User: The target is a cyclic nucleotide-binding domain-containing protein from Alphaproteobacteria.

Target sequence: MTLDDEIENLKRIPLFSAFEPAALQLLAFSLETRLLRANEVLFRCGEESDGGFVLILGSVGLLTNGEKNVSHVVRPWALIGEMALVAPSRRPVTARAVEPSTVLKITRSFFHQLLEQHPGTAAQVHEFFRKRLMNFARHAASGLAGA

Starting minibinder: MAEELNEEDYEELEEVLKGIVSGRRPNFTKKQKEAAAKLLALGKELLERMDANAEEFDEDDDTDFLIYAEFAVPLQKVVDA

Predicted complex (target, then binder):
């Protein structure tokens, strides 16, 4: 896969879709590849986060509520752990490879460094998470009112 | 029952999120802490109902679970600050 192909695929991920070209290039150059065997755990529920992952090959199952069964399957190209890029948190689920998979690790410290160097991209990231939280707040209020 | 969020609460949550995302630790106002606490309570109640009525909820509800779970710790830190 060429660097241009990687950049194009990263742009399909909503968080990265409005990144300035220089920020996206730095992101693509700097990510550490991790190979996962089938059934290998990427992270466990309750673990402290230090960042997120981009799934680029294979598939990753998310296990909610401590269940052994996969409740949601993430497919390439997708970001796992969006909020972990900007804020400390505990992993809300266990993530486990369903099949041999490849992820790119993005640490929170690197991500903050990237945003410091690219203020226009930082503004886009802040807007993305603002929308995400506000949409969640409205959906939560609506869902409870409807019940 | 969790309290509803009003327009002022959404405005306060916007400022809370700016603090969380920036990585800075401003002194959050009482109204900001109250708005964060309301959202935590709403999210917790939603998750309890999802657990109790799993067959009523679909894949979009799983997305809400993941979002709440990722926000819960940062929001709790705002409340406790």
């Amino acid at each position: 896969m060429t660097l241009d192909d990687e950049i194009e695929n990263l742009k399909r991920i909503p968080l990265f879709s409005a990144f300035e070209p220089a920020a996206l290039q730095l992101l693509a150059f700097s990510l550490e590849t991790r190979l996962l065997r089938a059934n290998e755990v990427l992270f466990r529920c309750g673990e402290e986060s230090d960042g997120g992952f981009v799934l680029i090959l294979g598939s990753v199952g998310l296990l909610t509520n401590g269940e052994k069964n996969v409740s949601h399957v993430v497919r390439p190209w997708a970001l796992i752990g969006e909020m972990a890029l900007v804020a400390p948190s505990r992993r809300p689920v266990t993530a486990r490879a369903v099949e041999p998979s490849t992820v790119l690790k993005i640490t929170r410290s690197f991500f903050h460094q990237l945003l410091e160097q690219h203020p226009g991209t930082a503004a886009q990231v802040h807007e993305f998470f603002r929308k995400r939280l506000m949409n969640f707040a409205r959906h939560a209020a609506s869902g409870l009112a409807g019940a | 029952m969790a309290e509803e969020l009003n327009e002022e609460d959404y405005e306060e949550l916007e400022e809370v999120l700016k603090g969380i995302v920036s990585g800075r630790r401003p002194n959050f106002t009482k109204k900001q802490k109250e708005a964060a606490a309301k959202l935590l309570a709403l999210g917790k109640e939603l998750l309890e109902r999802m657990d109790a009525n799993a067959e009523e909820f679909d894949e979009d509800d799983d997305t809400d679970f993941l979002i709440y779970a990722e926000f819960a710790v940062p929001l709790q830190k705002v409340v406790d600050a």

Advisor: Every structure and outcome here reflects how a prediction model sees the interface, and none is a laboratory measurement.

User: The first step makes I67→V and F71→N in the binder's helix 3. What happens?

Advisor: I67 lies against target R132 and F136, and F71 against target M83 and L133. The variant ranks far lower, so the starting design remains the template, the best design so far, on which each step builds. The variant cannot be placed reliably on the target. Shortening one hydrophobic side chain and making another polar probably removes too much nonpolar surface, though the effects cannot be separated.

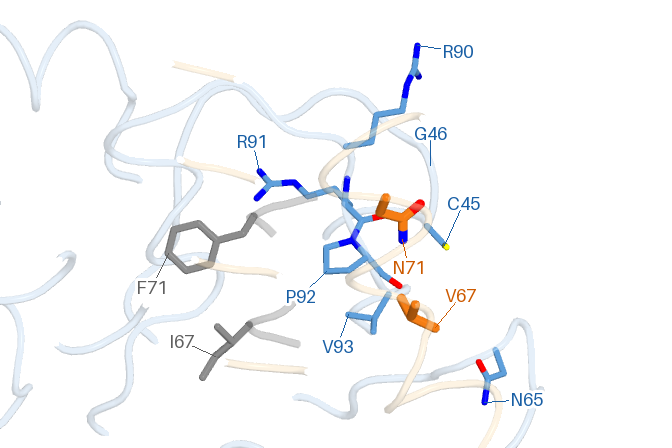
Binder I67→V and F71→N, laid onto the earlier pose near target R90, P92 and V93, with old side chains gray, new ones orange and target residues blue. In every panel, a dashed line is a polar contact in that particular model; only those that persist from model to model count as bonds in the text.

User: What about A69→L with F71→V?

Advisor: Binder A69 touches target P92, while F71 meets M83 and L133. Predicted binding is unchanged, and the template stays. L69 reaches target V93 as well as P92, and V71 keeps only L133. An aromatic ring at 71 thus seems dispensable, at least with a hydrophobic replacement and leucine at 69.

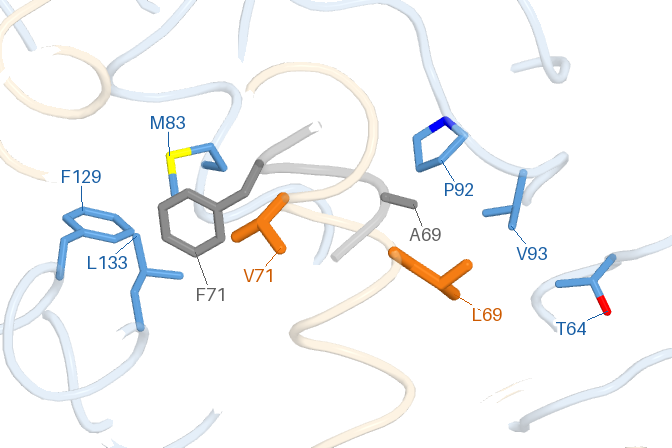
Binder A69→L and F71→V, with target M83, P92, V93 and L133.

User: And E45→A in helix 2, together with D64→E in helix 3?

Advisor: E45 rests on target L144, and D64 on target F136. The pair ranks about level with the template and is not kept. A45 still touches L144, suggesting that this contact needs no charge, while E64 shifts to target H139. Elsewhere, some contacts disappear at no evident net cost.

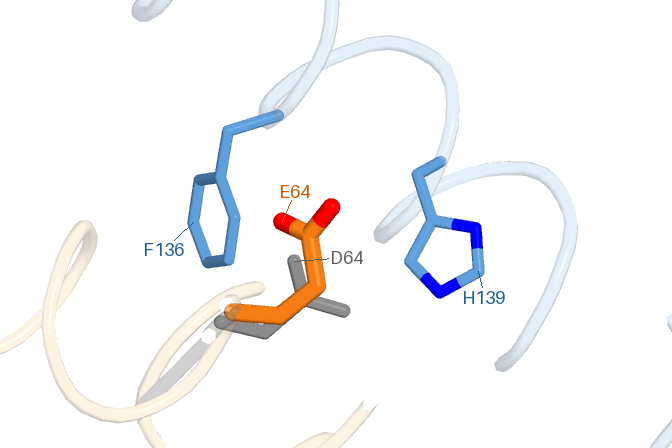
Binder D64→E beside target F136 and H139.

User: How does the binder fare with Y10→W and L42→K?

Advisor: Y10, in helix 1, lies along target M134, A137 and R138, and L42, in helix 2, meets target L144. The modelled interface deteriorates, so both substitutions are dropped. W10 keeps M134 and A137 but loses R138, K42 still reaches L144, and binder L5 leaves target A137. The larger ring may fit poorly, or lysine's charge may be unwelcome beside a leucine.

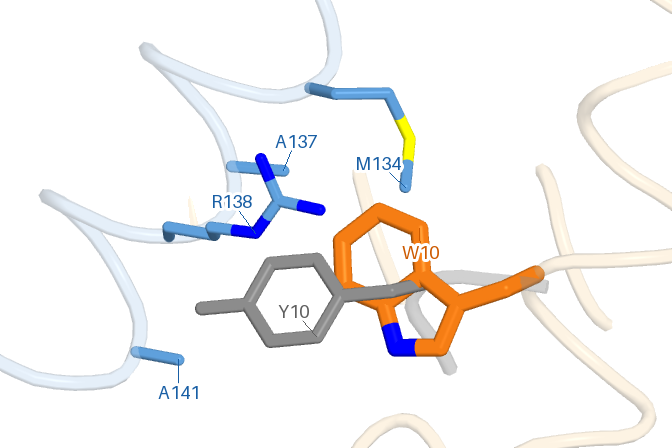
Binder Y10→W with target M134, A137, R138 and A141.

User: What does I20→V do alone?

Advisor: I20, in helix 1, only grazes target M83, V86 and A87. The ranking hardly moves, and the template keeps isoleucine. Valine grazes the same residues, so the missing carbon probably contributes little.

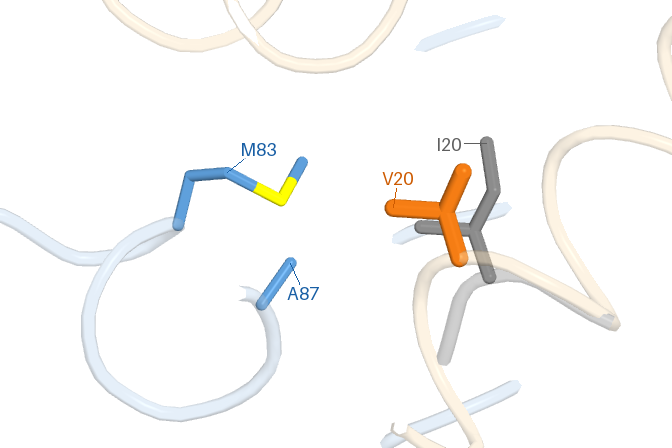
Binder I20→V near target M83 and A87.

User: Next is V73→M in the binder's helix 3.

Advisor: That valine touches target S89. With methionine, the design is predicted to bind about as well, and the template is retained. M73 keeps S89 and adds R90 in a target loop, but the extra reach brings no apparent benefit.

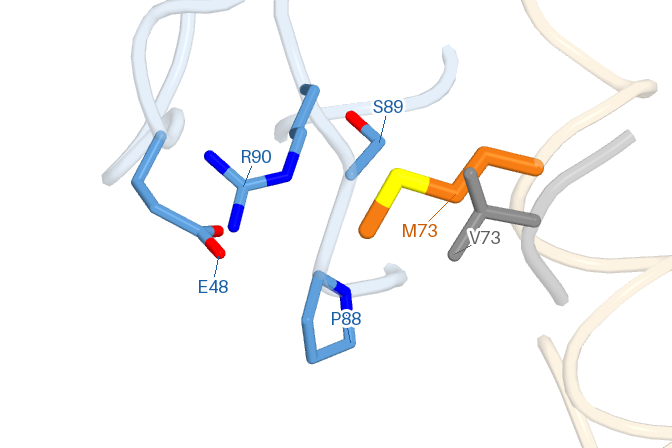
Binder V73→M with target P88, S89 and R90.

User: What happens with E70→G, in the same helix?

Advisor: E70 sits against target G81 and M83 and hydrogen-bonds to the M83 backbone. Predicted binding is sharply reduced, and the substitution is discarded. No dependable bound arrangement emerges. Glycine removes a carboxylate that can accept hydrogen bonds from backbone amides, so the binder probably loses an anchor. Its flexibility may also weaken the helix.

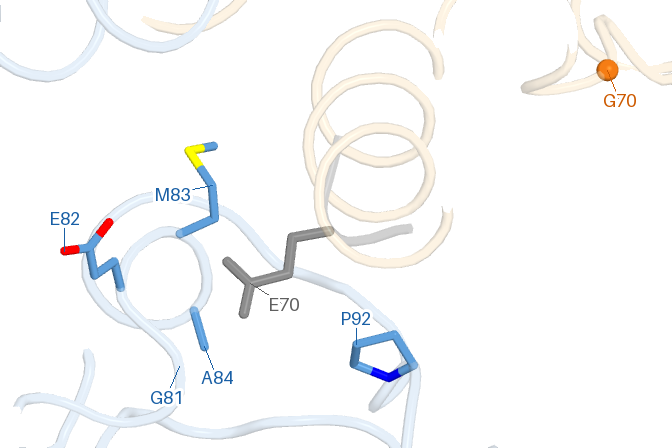
Binder E70→G, laid onto the earlier pose, with target G81, E82, M83 and P92.

User: And V21→M in helix 1?

Advisor: V21 contacts target V86, H126 and F129. The modelled interface improves, and this variant becomes the template. M21 holds those partners and also reaches target V125, so its longer, flexible side chain probably fills this largely hydrophobic patch more fully. Elsewhere, binder F65 gains target V93 and binder P74 gains target S89, while binder Y10 loses target M134.

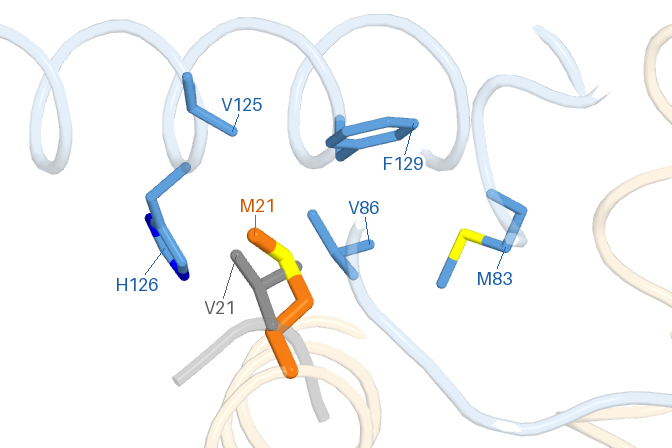
Binder V21→M among target V86, V125, H126 and F129.

User: On that template, what do binder L17→F and V73→I do?

Advisor: L17, in helix 1, nestles against target F129, R130 and L133, and V73 touches target S89. This variant is predicted to bind far worse and is set aside. F17 has the same partners as leucine, and I73 moves to target R90. However, binder M21 loses target V125, and binder K77 loses its hydrogen bond to the target's P88 backbone. The bulky ring may push helix 1 out of position, but this step does not isolate it.

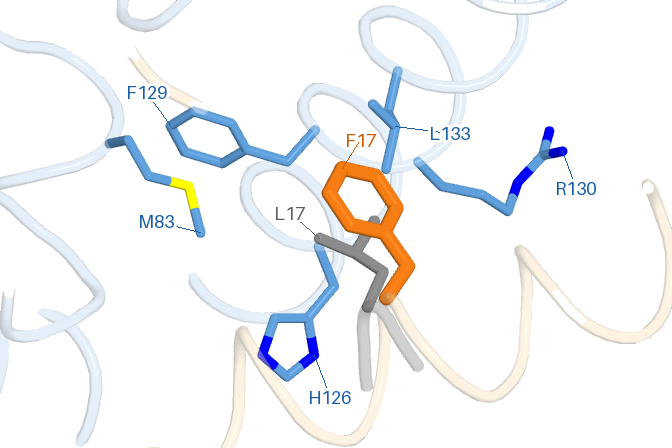
Binder L17→F with target F129, R130 and L133.

User: What does I20→V do now that its neighbor is M21?

Advisor: I20 still brushes target M83, V86 and A87. Predicted binding is essentially unchanged, so the template stands. V20 makes the same faint contacts. Binder R49 gains a hydrogen bond to the backbone of target G143 while binder K77 loses its bond to P88, perhaps an even trade.

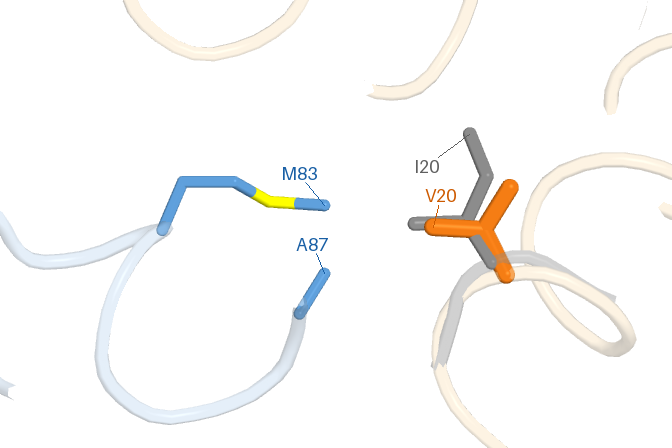
Binder I20→V beside target M83 and A87.

User: How about D62→H with P74→M, both in helix 3?

Advisor: D62 touches and hydrogen-bonds to H72 in a target strand, and P74 rests on target S89. The variant ranks far higher, and both substitutions join M21 in the template. H62 keeps the interactions with H72 and adds target V73, while M74 only skims target M83 and L133.

Contacts also shift farther away. Binder Y10, L42 and L46 gain target M134, A140 and F136, respectively. Binder L39 and E45 lose target L133 and L144, and binder D64 loses a hydrogen bond to target H139. Histidine may cover the strand better, and replacing proline may make helix 3 more regular and let the binder settle differently. Neither substitution can take the credit alone.

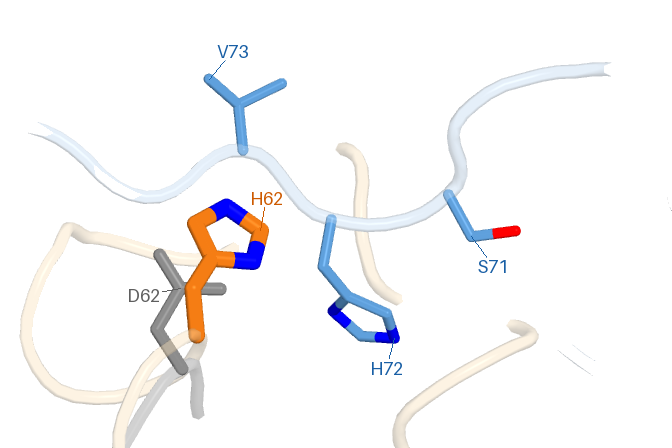
Binder D62→H, with the old binder laid onto the new pose, beside target S71, H72 and V73.

User: What follows from E59→D?

Advisor: E59, in helix 3, leans on R75 in a target loop. The modelled interface is no better or worse, and E59 stays. Aspartate also reaches R75, so either length of acidic side chain appears to serve.

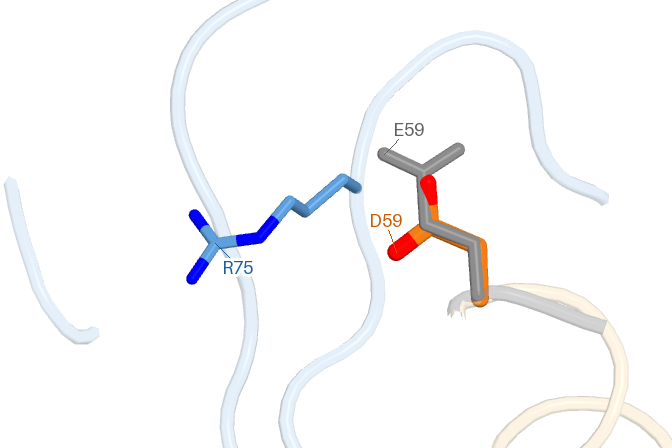
Binder E59→D next to target R75.

User: And L75→W in the binder's helix 3?

Advisor: L75 makes only glancing contact with target F136. Predicted binding is reduced, so leucine remains. W75 does reach target L133, but binder L17 loses target R130, binder I67 loses target F129, and E70 loses a hydrogen bond to the target's E82 backbone. The large indole probably makes its contact by displacing its neighbors.

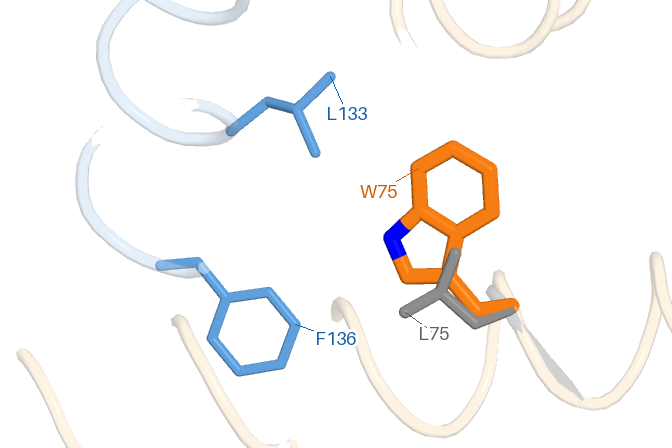
Binder L75→W with target L133 and F136.

User: What if E14→A accompanies E59→D?

Advisor: E14, in helix 1, touches target R130 and M134 and forms a salt bridge with R130, while E59 meets target R75. The design ranks about the same, and neither substitution is carried forward. A14 has just a light contact with M134, and D59 keeps R75. Since E59→D is neutral alone, the salt bridge seems to add little, perhaps because water competes for its charges.

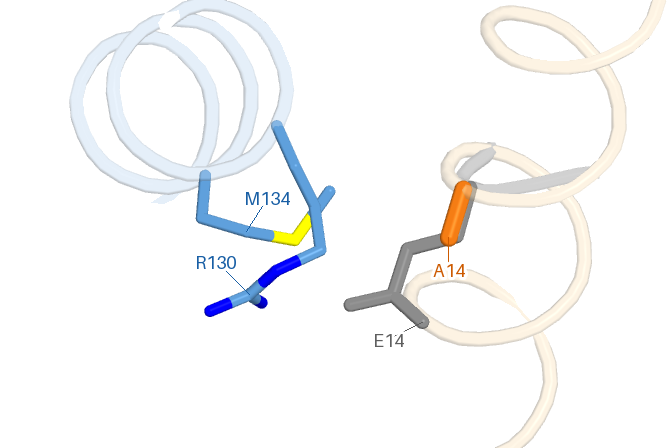
Binder E14→A with target R130 and M134.

User: How does I20→V fare with H62 and M74 in place?

Advisor: I20 remains at the fringe of target M83, V86 and A87. Again predicted binding is unchanged, as is the template. Valine sits just as loosely, suggesting that this small size difference matters little on any of these templates.

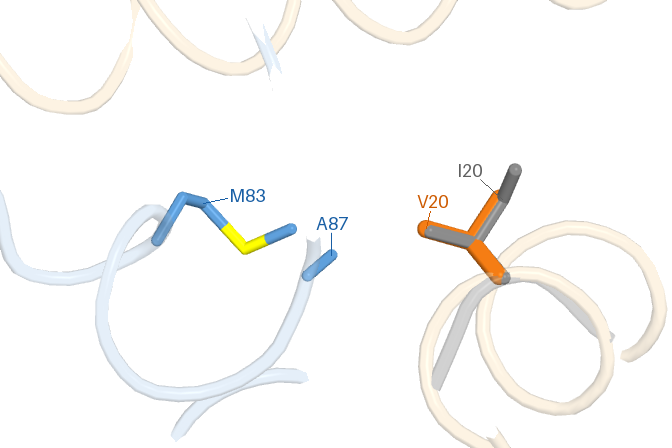
Binder I20→V, shown with target M83 and A87.

User: What about T63→I?

Advisor: T63, in helix 3, has no consistent partner on the target. The variant ranks alongside the template and is not adopted. I63 finds target V74, while binder I67 loses target F129, so the gain and loss may cancel.

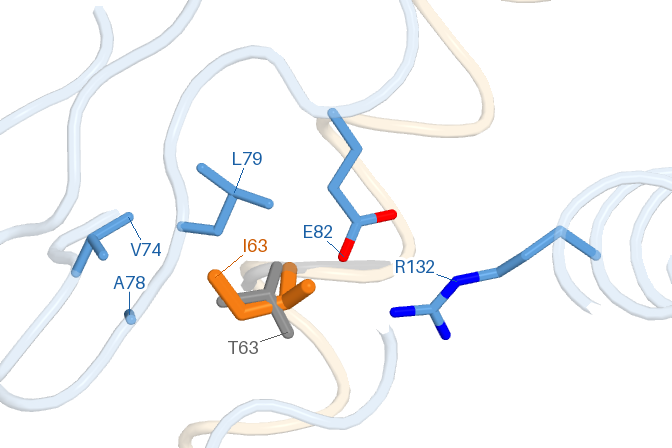
Binder T63→I near target V74, L79, E82 and R132.

User: And D64→E by itself?

Advisor: In this template, D64 forms a salt bridge with target R132. The variant is predicted to bind about equally well, so D64 stays. E64 gives up the bridge and only brushes target H139, and binder I67 again loses target F129. This charge pair also appears dispensable.

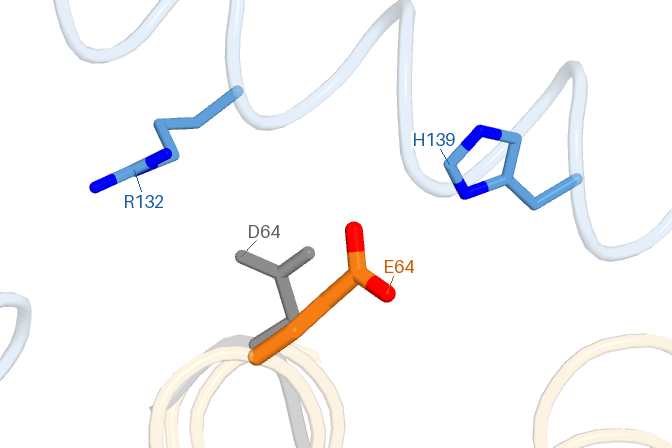
Binder D64→E with target R132 and H139.

User: Which design is best overall, and what does this target want from a binder?

Advisor: The best carries V21→M, D62→H and P74→M. It ranks far higher than the start, and its interface is confidently predicted.

Final sequence: MAEELNEEDYEELEEVLKGIMSGRRPNFTKKQKEAAAKLLALGKELLERMDANAEEFDEDDHTDFLIYAEFAVMLQKVVDA

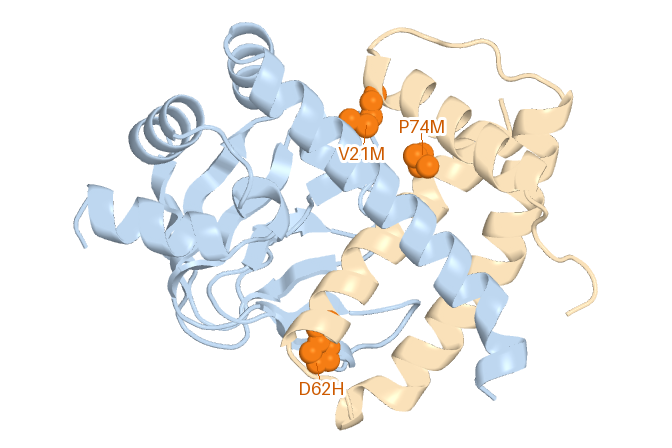
The whole final complex, with the target pale blue, the binder pale orange and side chains that differ from the start as orange spheres.

The predictions favor well-fitted hydrophobic side chains along the target's helical surface from V125 to A140. Binder L17, M21, L39, L42, L46, I67 and F71 supply them, with Y10 and Y68 alongside. Methionine is preferred to valine at 21, while 71 tolerates valine when paired with L69.

They also favor keeping glutamate at binder position 70, where it hydrogen-bonds to the backbone of target E82 and M83, and combining histidine at 62, against target H72 and V73, with methionine in place of proline at 74. The salt bridges from binder E14 and D64 seem individually optional, and added contacts at binder 63 or 73 bring no predicted gain.

The predictions argue against glycine at binder 70 and tryptophan at 75. They also disfavor I67→V with F71→N, Y10→W with L42→K, and L17→F with V73→I, each judged only as a pair. Taken together, they suggest keeping hydrophobic contacts nonpolar and avoiding larger rings where the existing side chains already fit.